# An antibody Fv against a peptidase inhibitor I78 family protein

The target, a peptidase inhibitor I78 family protein, poses a mixed chemical problem. Its site combines short strands bearing arginines with a loop rich in proline, glycine and hydrophobic residues, ending in acidic and basic side chains close together. A binder must cover nonpolar surface, satisfy exposed backbone and accommodate both signs of charge.

Target sequence: MAPTQGSQDTPDRYVGLDAESAERQAHDRGWSTVRQLPPGAIITMEYRAGRLNFEVRDGTVTRAWKG

Starting Fv: VH: QVQLPESGPRLVKPSETLSLTCSVSGESVSSRNYIWTWIRQHPGKGLEWIGNIFYTGETQYSPSLKTRLTISIDTSKNQFYLRLNSATAADTAVYYCARISVNRDGEFDVVDGMDVWGQGTTVTVSS VL: DIVMTQSPLSLPVTPGEPASISCRSSQSLLLEGSYNLLDWYLQKPGQSPQLLIYLASNRASGVPDRFSGSGSGTYFTLKISRVEAEDVGVYYCMQLLPAPITFGQGTKVEIK

Here is the predicted structure of the unmutated complex.
Amino acid sequence: MAPTQGSQDTPDRYVGLDAESAERQAHDRGWSTVRQLPPGAIITMEYRAGRLNFEVRDGTVTRAWKG
Amino acid sequence: QVQLPESGPRLVKPSETLSLTCSVSGESVSSRNYIWTWIRQHPGKGLEWIGNIFYTGETQYSPSLKTRLTISIDTSKNQFYLRLNSATAADTAVYYCARISVNRDGEFDVVDGMDVWGQGTTVTVSS
Amino acid sequence: DIVMTQSPLSLPVTPGEPASISCRSSQSLLLEGSYNLLDWYLQKPGQSPQLLIYLASNRASGVPDRFSGSGSGTYFTLKISRVEAEDVGVYYCMQLLPAPITFGQGTKVEIK
């Protein structure tokens, strides 16, 4: 039985991946929303269940975290 | 209905700390819908961003001011603060507080803009 | 840092005529293919800045419909369809995609 919610996933697995590919994989693993953010993005600190955040530099995920 | 008056000393001596208060009324500084910000405007010049503080207490600072800058929040007084150490004449400006509105209606939270500003307070750094 | 460049820096106008101000960013302001994180502000003489346009094209509450914003990515335009005397002041574009938040130089609009 595959996970139905991305909160069981480990965000660090996406670091180093191509951002487009990482997003597809994240959706396949049950993440509802993926936010791709530039370095230094002015982001809200609101935690959303099912959301995965990527910091993306030159098409590559450099950081990932849930919320 | 929402107001953000700035207050603090109008004259600051060089090397001293510039300290300002933004008193928020009509809205809570702990609201998830807003980010609280300081902006300044040097005489005859344009607008310069100083820094943000989030309802969580996290901060973002202008790189040019970061080493001298502290922004803080007091939820019990519904205020947020600017402290700029080691003031120089180059810090003479009108200082504004403002709030950045956060739009949470879609799948993403996005920041819309600074929808409410204080009236501004002039701070002069001079001997 | 993202540099914001406005043109023109001075704009004398005749009431009733249209006006247009451009703003160029040194990097794209488009987030997630959908959101251009670009605002326009007006600072009337002796006043605090006020938000006119957010997300490149949305009018803030209470802003007359003679103001419109357009553009995407790195190039944005504010238009005033028929300038009124109360529209004088300095107009700023501002980006808030990454910190540091940066403003254009300002465009001073005045009656000629």

All structures here are computer models, and all outcomes are predictions drawn from them, not measurements. Numbering is sequential along each chain. Binder residues are marked VH or VL, and unmarked residues belong to the target.

## VL A99G

VL Ala99, in CDR-L3, shares a backbone-to-backbone hydrogen bond with Gly40. Carrying A99G, the binder forms a predicted interaction far weaker than that of the starting design, and the model cannot place it reliably. Glycine retains the bonding atoms, so the likely cost is extra flexibility in the loop that positions them.

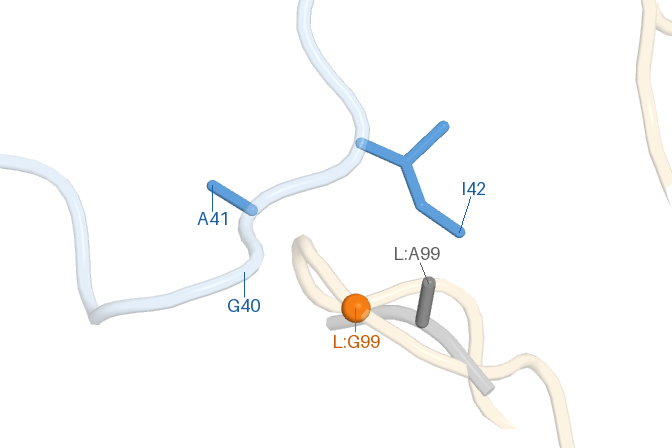
VL A99G, overlaid on the earlier pose near Gly40, Ala41 and Ile42, with the old side chain gray, the new one orange and target residues blue. Dashes in these pictures mark polar contacts in a single prediction; the text follows the consensus of the predictions, so the two can differ.

## VL Y35N

VL Tyr35, in CDR-L1, makes no consistent contact with the target. For Y35N, the model expects binding to fall. The pose becomes uncertain. Direct contacts do not explain this, though the ring may support neighboring loops.

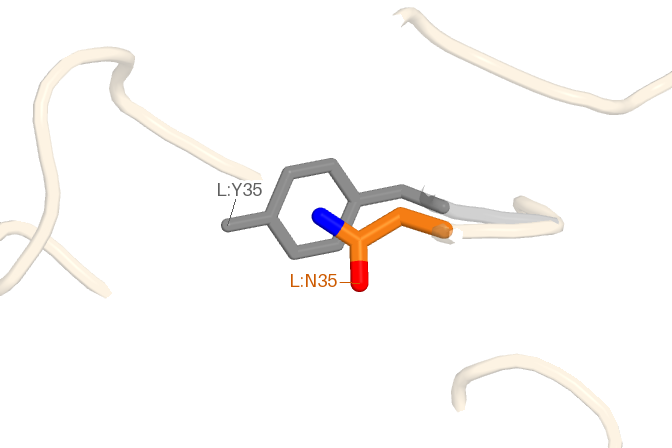
VL Y35N, overlaid on the earlier pose, with no target residue near enough to draw.

## VH R104K+E107P+V110Y

In CDR-H3, VH Arg104 lies against Glu46, both it and VH Glu107 have backbone hydrogen bonds with Arg48, and VH Val110 has no steady partner. Following these edits, the complex shows improved predicted binding, and the variant becomes the running best.

VH Lys104 forms a salt bridge with Glu46, despite sitting near the positive Arg48. VH Pro107 rests on Thr33 and has a backbone hydrogen bond with Arg51, while VH Tyr110 covers Arg35. VH Phe108 and VH Gln60 gain hydrogen bonds, and VL Glu32 loses some packing. Charge pairing, a stiffer loop and added aromatic surface could each contribute.

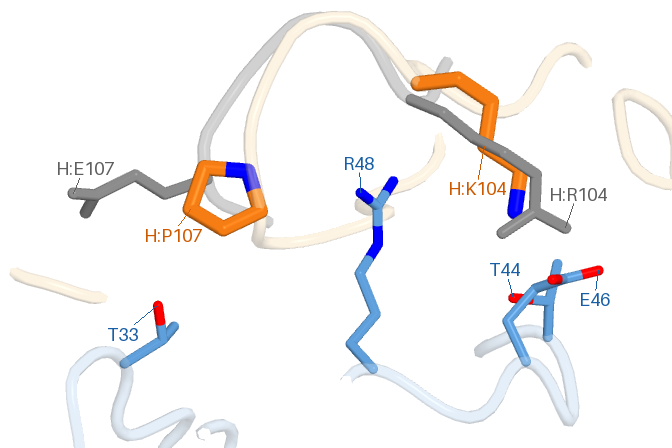
VH R104K and E107P with Thr33, Thr44, Glu46 and Arg48.

## VL P98A

VL Pro98 only brushes the loop from Pro38 to Ile42. Carrying P98A, the binder forms a predicted interaction that roughly matches that of the running best. Alanine makes the same glancing contact, suggesting that the proline ring adds little. The edit is not kept.

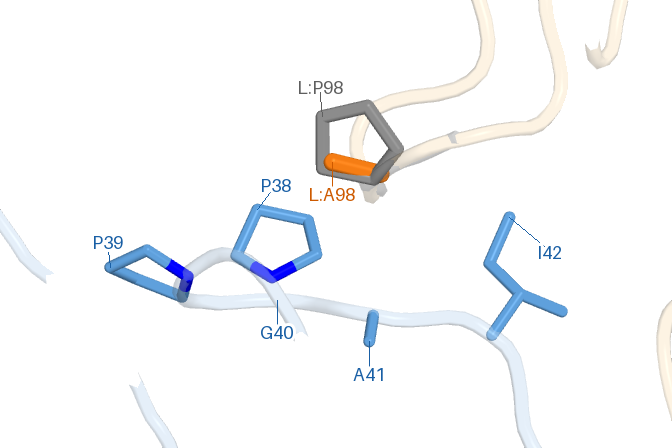
VL P98A beside the loop from Pro38 to Ile42.

## VL A99G with the edited CDR-H3

VL Ala99, still bonded to the Gly40 backbone, again becomes glycine. For this edit, the model expects binding to fall steeply. Once more, no dependable pose emerges, so the revised CDR-H3 apparently cannot compensate.

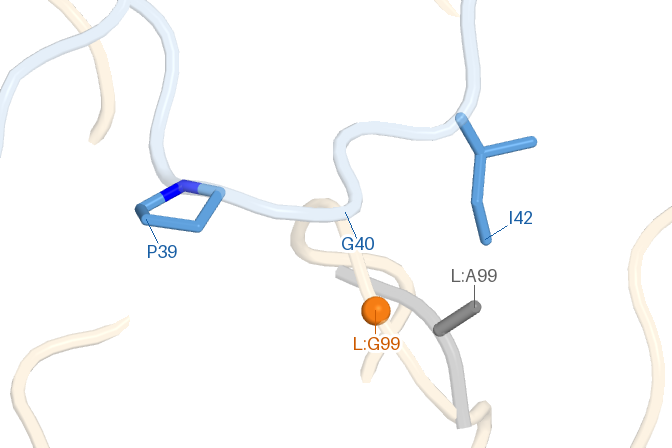
VL A99G, overlaid on the earlier pose near Pro39, Gly40 and Ile42.

## VH P107Y + VL L31I+P98L

VH Pro107 engages Thr33 and Arg51, while VL Leu31 grazes Gln36 and Pro38, and VL Pro98 skims the target loop. Following these edits, the complex shows severely impaired predicted binding. Its arrangement is uncertain. Bulkier residues at VH 107 or VL 98 may crowd the interface, but no single edit can be blamed.

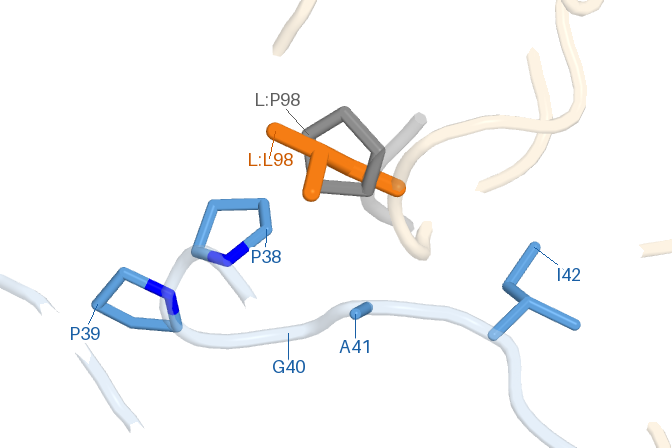
VL P98L beside the loop from Pro38 to Ile42.

## VH F108E

VH Phe108 lies across Thr33 and Arg35 and has backbone hydrogen bonds with Arg35 and Arg51. Carrying F108E, the binder forms a predicted interaction far weaker than that of the running best.

Glutamate hardly reaches either arginine. VH Gly106 and VH Pro107 lose their hydrogen bonds, and the proline leaves Thr33, although VH Asp109 gains contact with Glu46. The phenyl ring probably seats the whole loop, a job that complementary charge cannot take over.

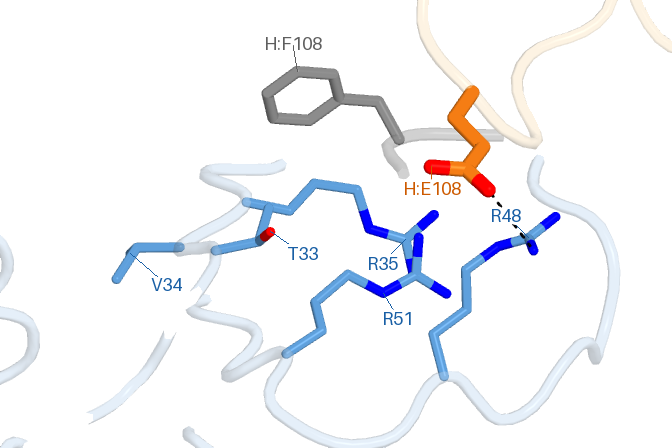
VH F108E with Thr33, Val34, Arg35, Arg48 and Arg51.

## VH N52R+F108Y + VL L97W

VH Asn52 is at the fringe of Ile42, VH Phe108 covers Thr33 and Arg35, and VL Leu97 rests on Pro38. For these edits, the model expects binding to fall sharply. It finds no trustworthy pose. Every replacement is larger, so crowding is plausible, but the effect of tyrosine alone remains unknown.

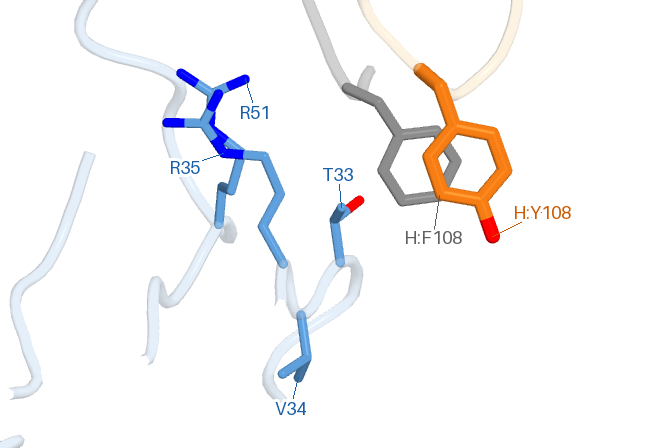
VH F108Y, overlaid on the earlier pose near Thr33, Val34, Arg35 and Arg51.

## VH R32H + VL L37F+P98A

In the running best, VH Arg32 only grazes Thr44 and Glu46, VL Leu37 has no steady target contact, and VL Pro98 skims the loop. Following these edits, the complex shows improved predicted binding, and all three are carried forward.

VH His32 lies against Glu46 and hydrogen-bonds to it. VL Phe37 stays off the target and VL Ala98 remains peripheral, while VL Leu31 settles onto Pro38. Since P98A was neutral alone, the histidine's fit or an indirect effect of the phenylalanine is the likelier cause.

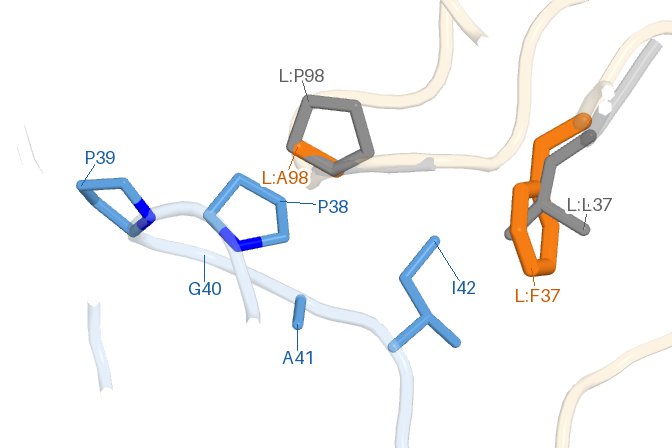
VL P98A and L37F with the loop from Pro38 to Ile42.

## VH Y55V

VH Tyr55, in CDR-H2, contacts Thr44 and hydrogen-bonds to Glu46. Carrying Y55V, the binder forms a predicted interaction about equal to that of the running best. Valine makes no steady contact, VH His32 loses its hydrogen bond, and VH Asp109 sits near the similarly charged Glu46. These hydrogen bonds seem to be worth little, perhaps because water can replace them. Tyrosine stays.

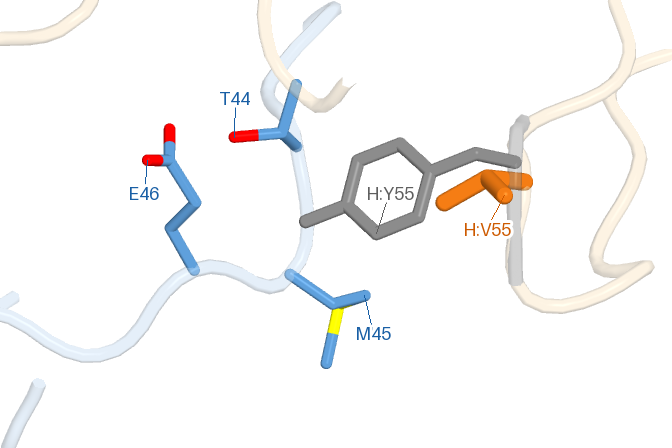
VH Y55V with Thr44, Met45 and Glu46.

## VL E32D

VL Glu32 hydrogen-bonds to the Gln36 backbone but lies near the negative Glu23. For E32D, the model expects binding to hold. The shorter aspartate only just reaches Gln36, so losing the bond may be offset by relief of repulsion. The edit is not adopted.

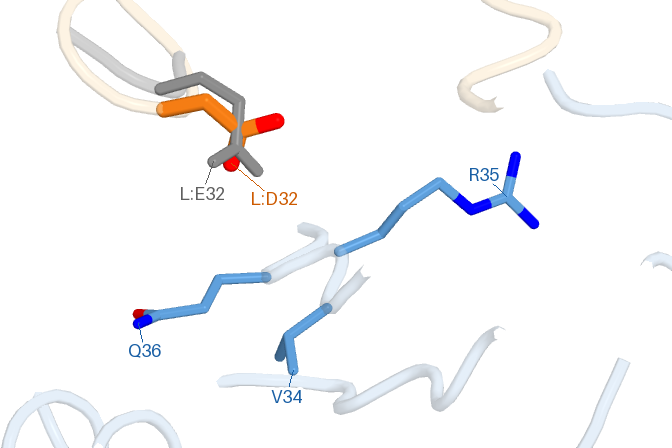
VL E32D with Val34, Arg35 and Gln36.

## VH H32F+I35N+Y110F

VH His32 bonds to Glu46, VH Ile35 touches Thr44, and VH Tyr110 covers Arg35. Following these edits, the complex shows impaired predicted binding.

Both phenylalanines keep the packing, but VH Phe32 cannot hydrogen-bond to Glu46, and VH Asn35 merely brushes Ile43. VH Tyr55 loses its contacts, while VH Phe54 and VH Gln60 gain some. Because the Glu46 hydrogen bonds seemed dispensable in Y55V, the lost isoleucine is a reasonable but unproven suspect.

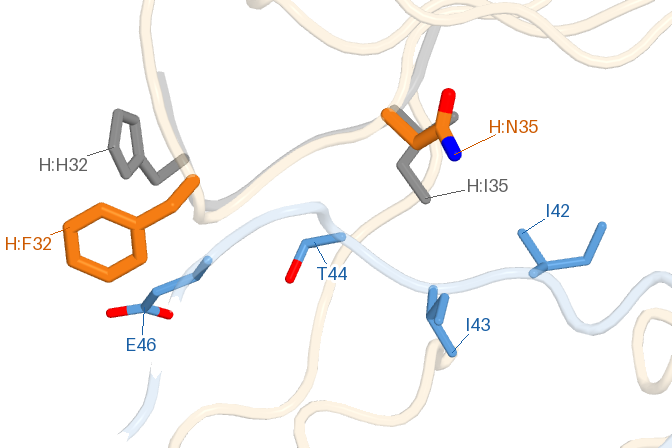
VH H32F and I35N with Ile42, Ile43, Thr44 and Glu46.

## VH V102I + VL L31Q+L97K

VH Val102 sits against Thr44, and VL Leu31 and VL Leu97 both touch Pro38. Carrying these edits, the binder forms a predicted interaction weaker than that of the running best.

VL Gln31 trades Pro38 for a hydrogen bond to the Gln36 backbone, while VL Lys97 stays on the proline. VH Ile102 hardly meets Thr44, and VH Ile35 loses it. The loss may reflect poorer nonpolar packing at either spot.

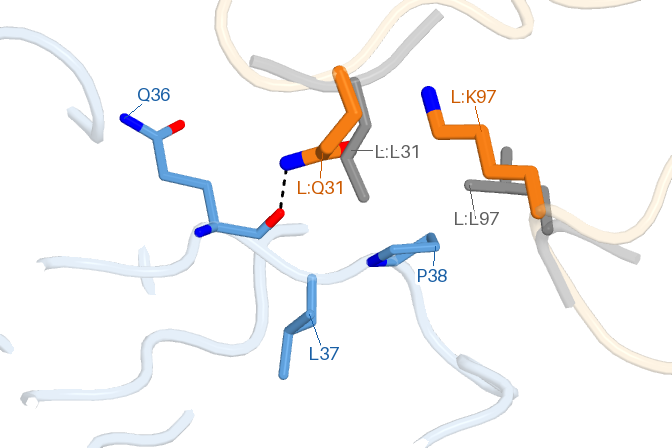
VL L97K and L31Q with Gln36, Leu37 and Pro38.

## VH F54T

VH Phe54, in CDR-H2, lies against Ile43 and Thr44. For F54T, the model expects binding to rise, and this variant becomes the running best.

Threonine makes only slight contact, but VH Ile35 now reaches Ile42 and Ile43, and VH Gln60 bonds to the Gly40 backbone. VH His32 and VH Tyr55 lose their hydrogen bonds to Glu46, and the tyrosine leaves Thr44. Removing the ring probably lets the target's hydrophobic loop settle closer to VH.

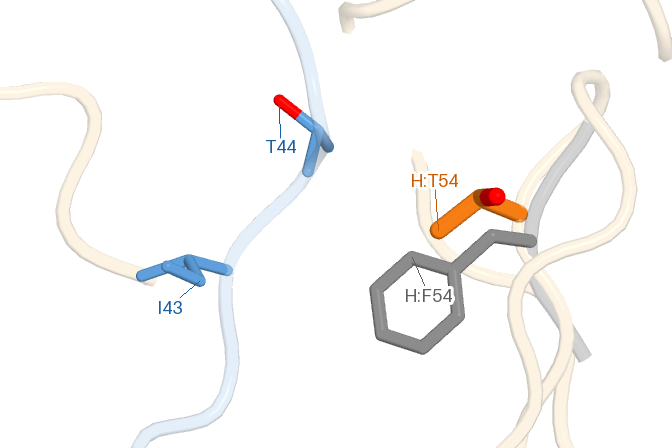
VH F54T with Ile43 and Thr44.

## VH G106Q+P107E+V111Q

VH Gly106 has a backbone hydrogen bond with Arg48, VH Pro107 engages Thr33 and Arg51, and VH Val111 touches Ile42. Following these edits, the complex shows greatly impaired predicted binding.

VH Gln106 keeps its bond, VH Glu107 retains only Thr33, and VH Gln111 bonds to the Ile42 backbone. VH Val102 gains Thr44, but VH Phe108 loses its bond with Arg35, and VH Tyr110 leaves Arg35 and Leu37. Together the edits appear to unseat CDR-H3 from the strands.

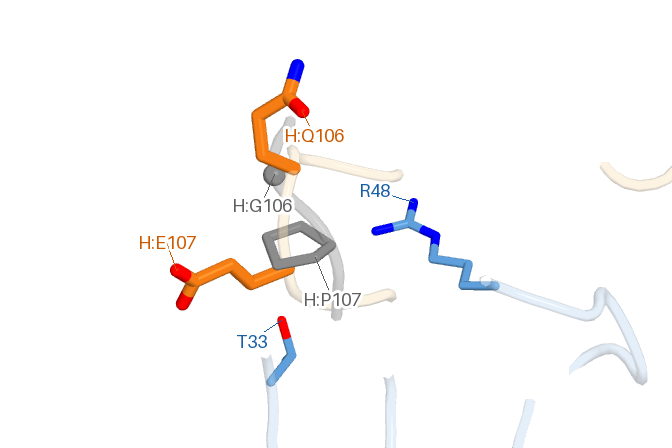
VH P107E and G106Q with Thr33 and Arg48.

## VH E58R+D109V + VL L96E

VH Glu58 rests on Met45, VH Asp109 forms salt bridges with Arg48 and Arg51, and VL Leu96 grazes Ile42. Carrying these edits, the binder forms a predicted interaction far weaker than that of the running best. The model cannot settle on a pose. Valine cannot pair with arginines, a likely cost, although the other two charge changes may also matter.

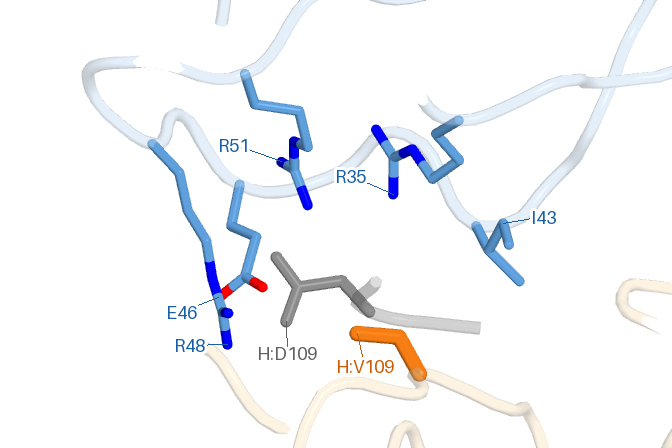
VH D109V with Arg35, Ile43, Glu46, Arg48 and Arg51.

## VH G106A+D109L + VL L96Y

VH Gly106 bonds to Arg48, VH Asp109 pairs with Arg48 and Arg51, and VL Leu96 borders Ile42. For these edits, the model expects binding to fall a long way. The pose is again unresolved. Loss of the carboxylate fits both this variant and the previous one, but both also alter VL Leu96.

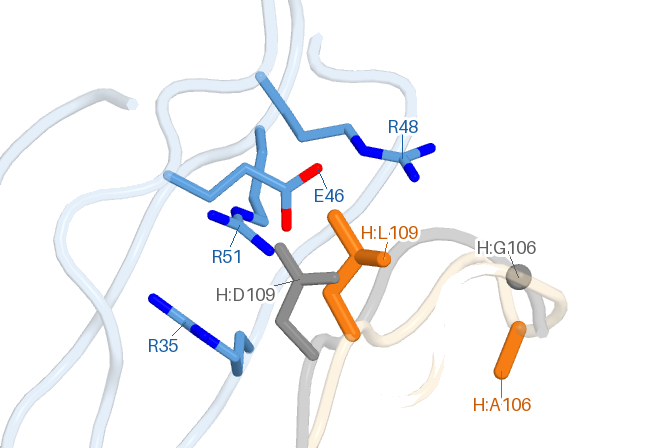
VH D109L and G106A with Arg35, Glu46, Arg48 and Arg51.

## VH E58L

VH Glu58 lies against Met45. Following E58L, the complex shows essentially unchanged predicted binding. Leucine keeps that contact, while VH Tyr110 loses Leu37. Met45 seems to need only a carbon chain to rest against, and the edit is not kept.

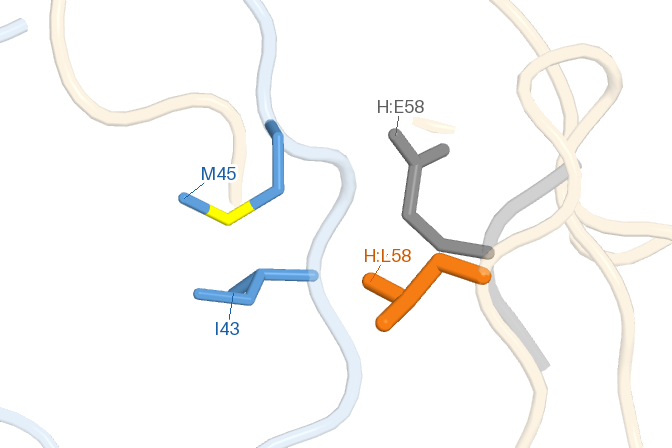
VH E58L with Ile43 and Met45.

## What the target asks of a binder

The best design overall carries VH R32H+F54T+R104K+E107P+V110Y and VL L37F+P98A. Its interface is modelled with confidence, and its predicted binding is far better than that of the starting design.

Final Fv: VH: QVQLPESGPRLVKPSETLSLTCSVSGESVSSHNYIWTWIRQHPGKGLEWIGNITYTGETQYSPSLKTRLTISIDTSKNQFYLRLNSATAADTAVYYCARISVNKDGPFDYVDGMDVWGQGTTVTVSS VL: DIVMTQSPLSLPVTPGEPASISCRSSQSLLLEGSYNFLDWYLQKPGQSPQLLIYLASNRASGVPDRFSGSGSGTYFTLKISRVEAEDVGVYYCMQLLAAPITFGQGTKVEIK

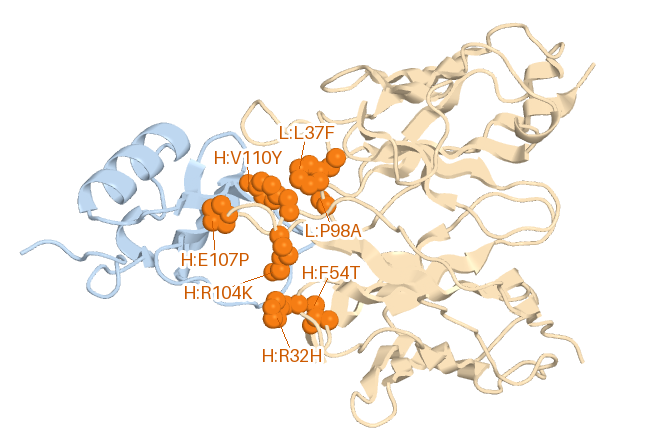
The final complex, with the target pale blue, the binder pale orange and side chains that differ from the start as orange spheres.

The predictions favor a CDR-H3 seated along the target's strands. The clearest side-chain preference is phenylalanine at VH 108, over Thr33 and Arg35. Combined edits also support proline at VH 107, an aromatic ring at VH 110, aspartate at VH 109 for Arg48 and Arg51, and lysine at VH 104 for Glu46.

Along the loop from Pro38 to Thr44, they favor aliphatic side chains at VH 35, VH 111 and VL 97, a small residue such as threonine at VH 54, and alanine at VL 99 for the backbone bond to Gly40. VH 55, VH 58, VL 32 and VL 98 each tolerate at least one substitution.

They disfavor glycine at VL 99, glutamate at VH 108, asparagine in place of VL Tyr35 and, less certainly, nonpolar residues at VH 109. At this site, close packing and well-held loops appear to matter more than additional side-chain hydrogen bonds.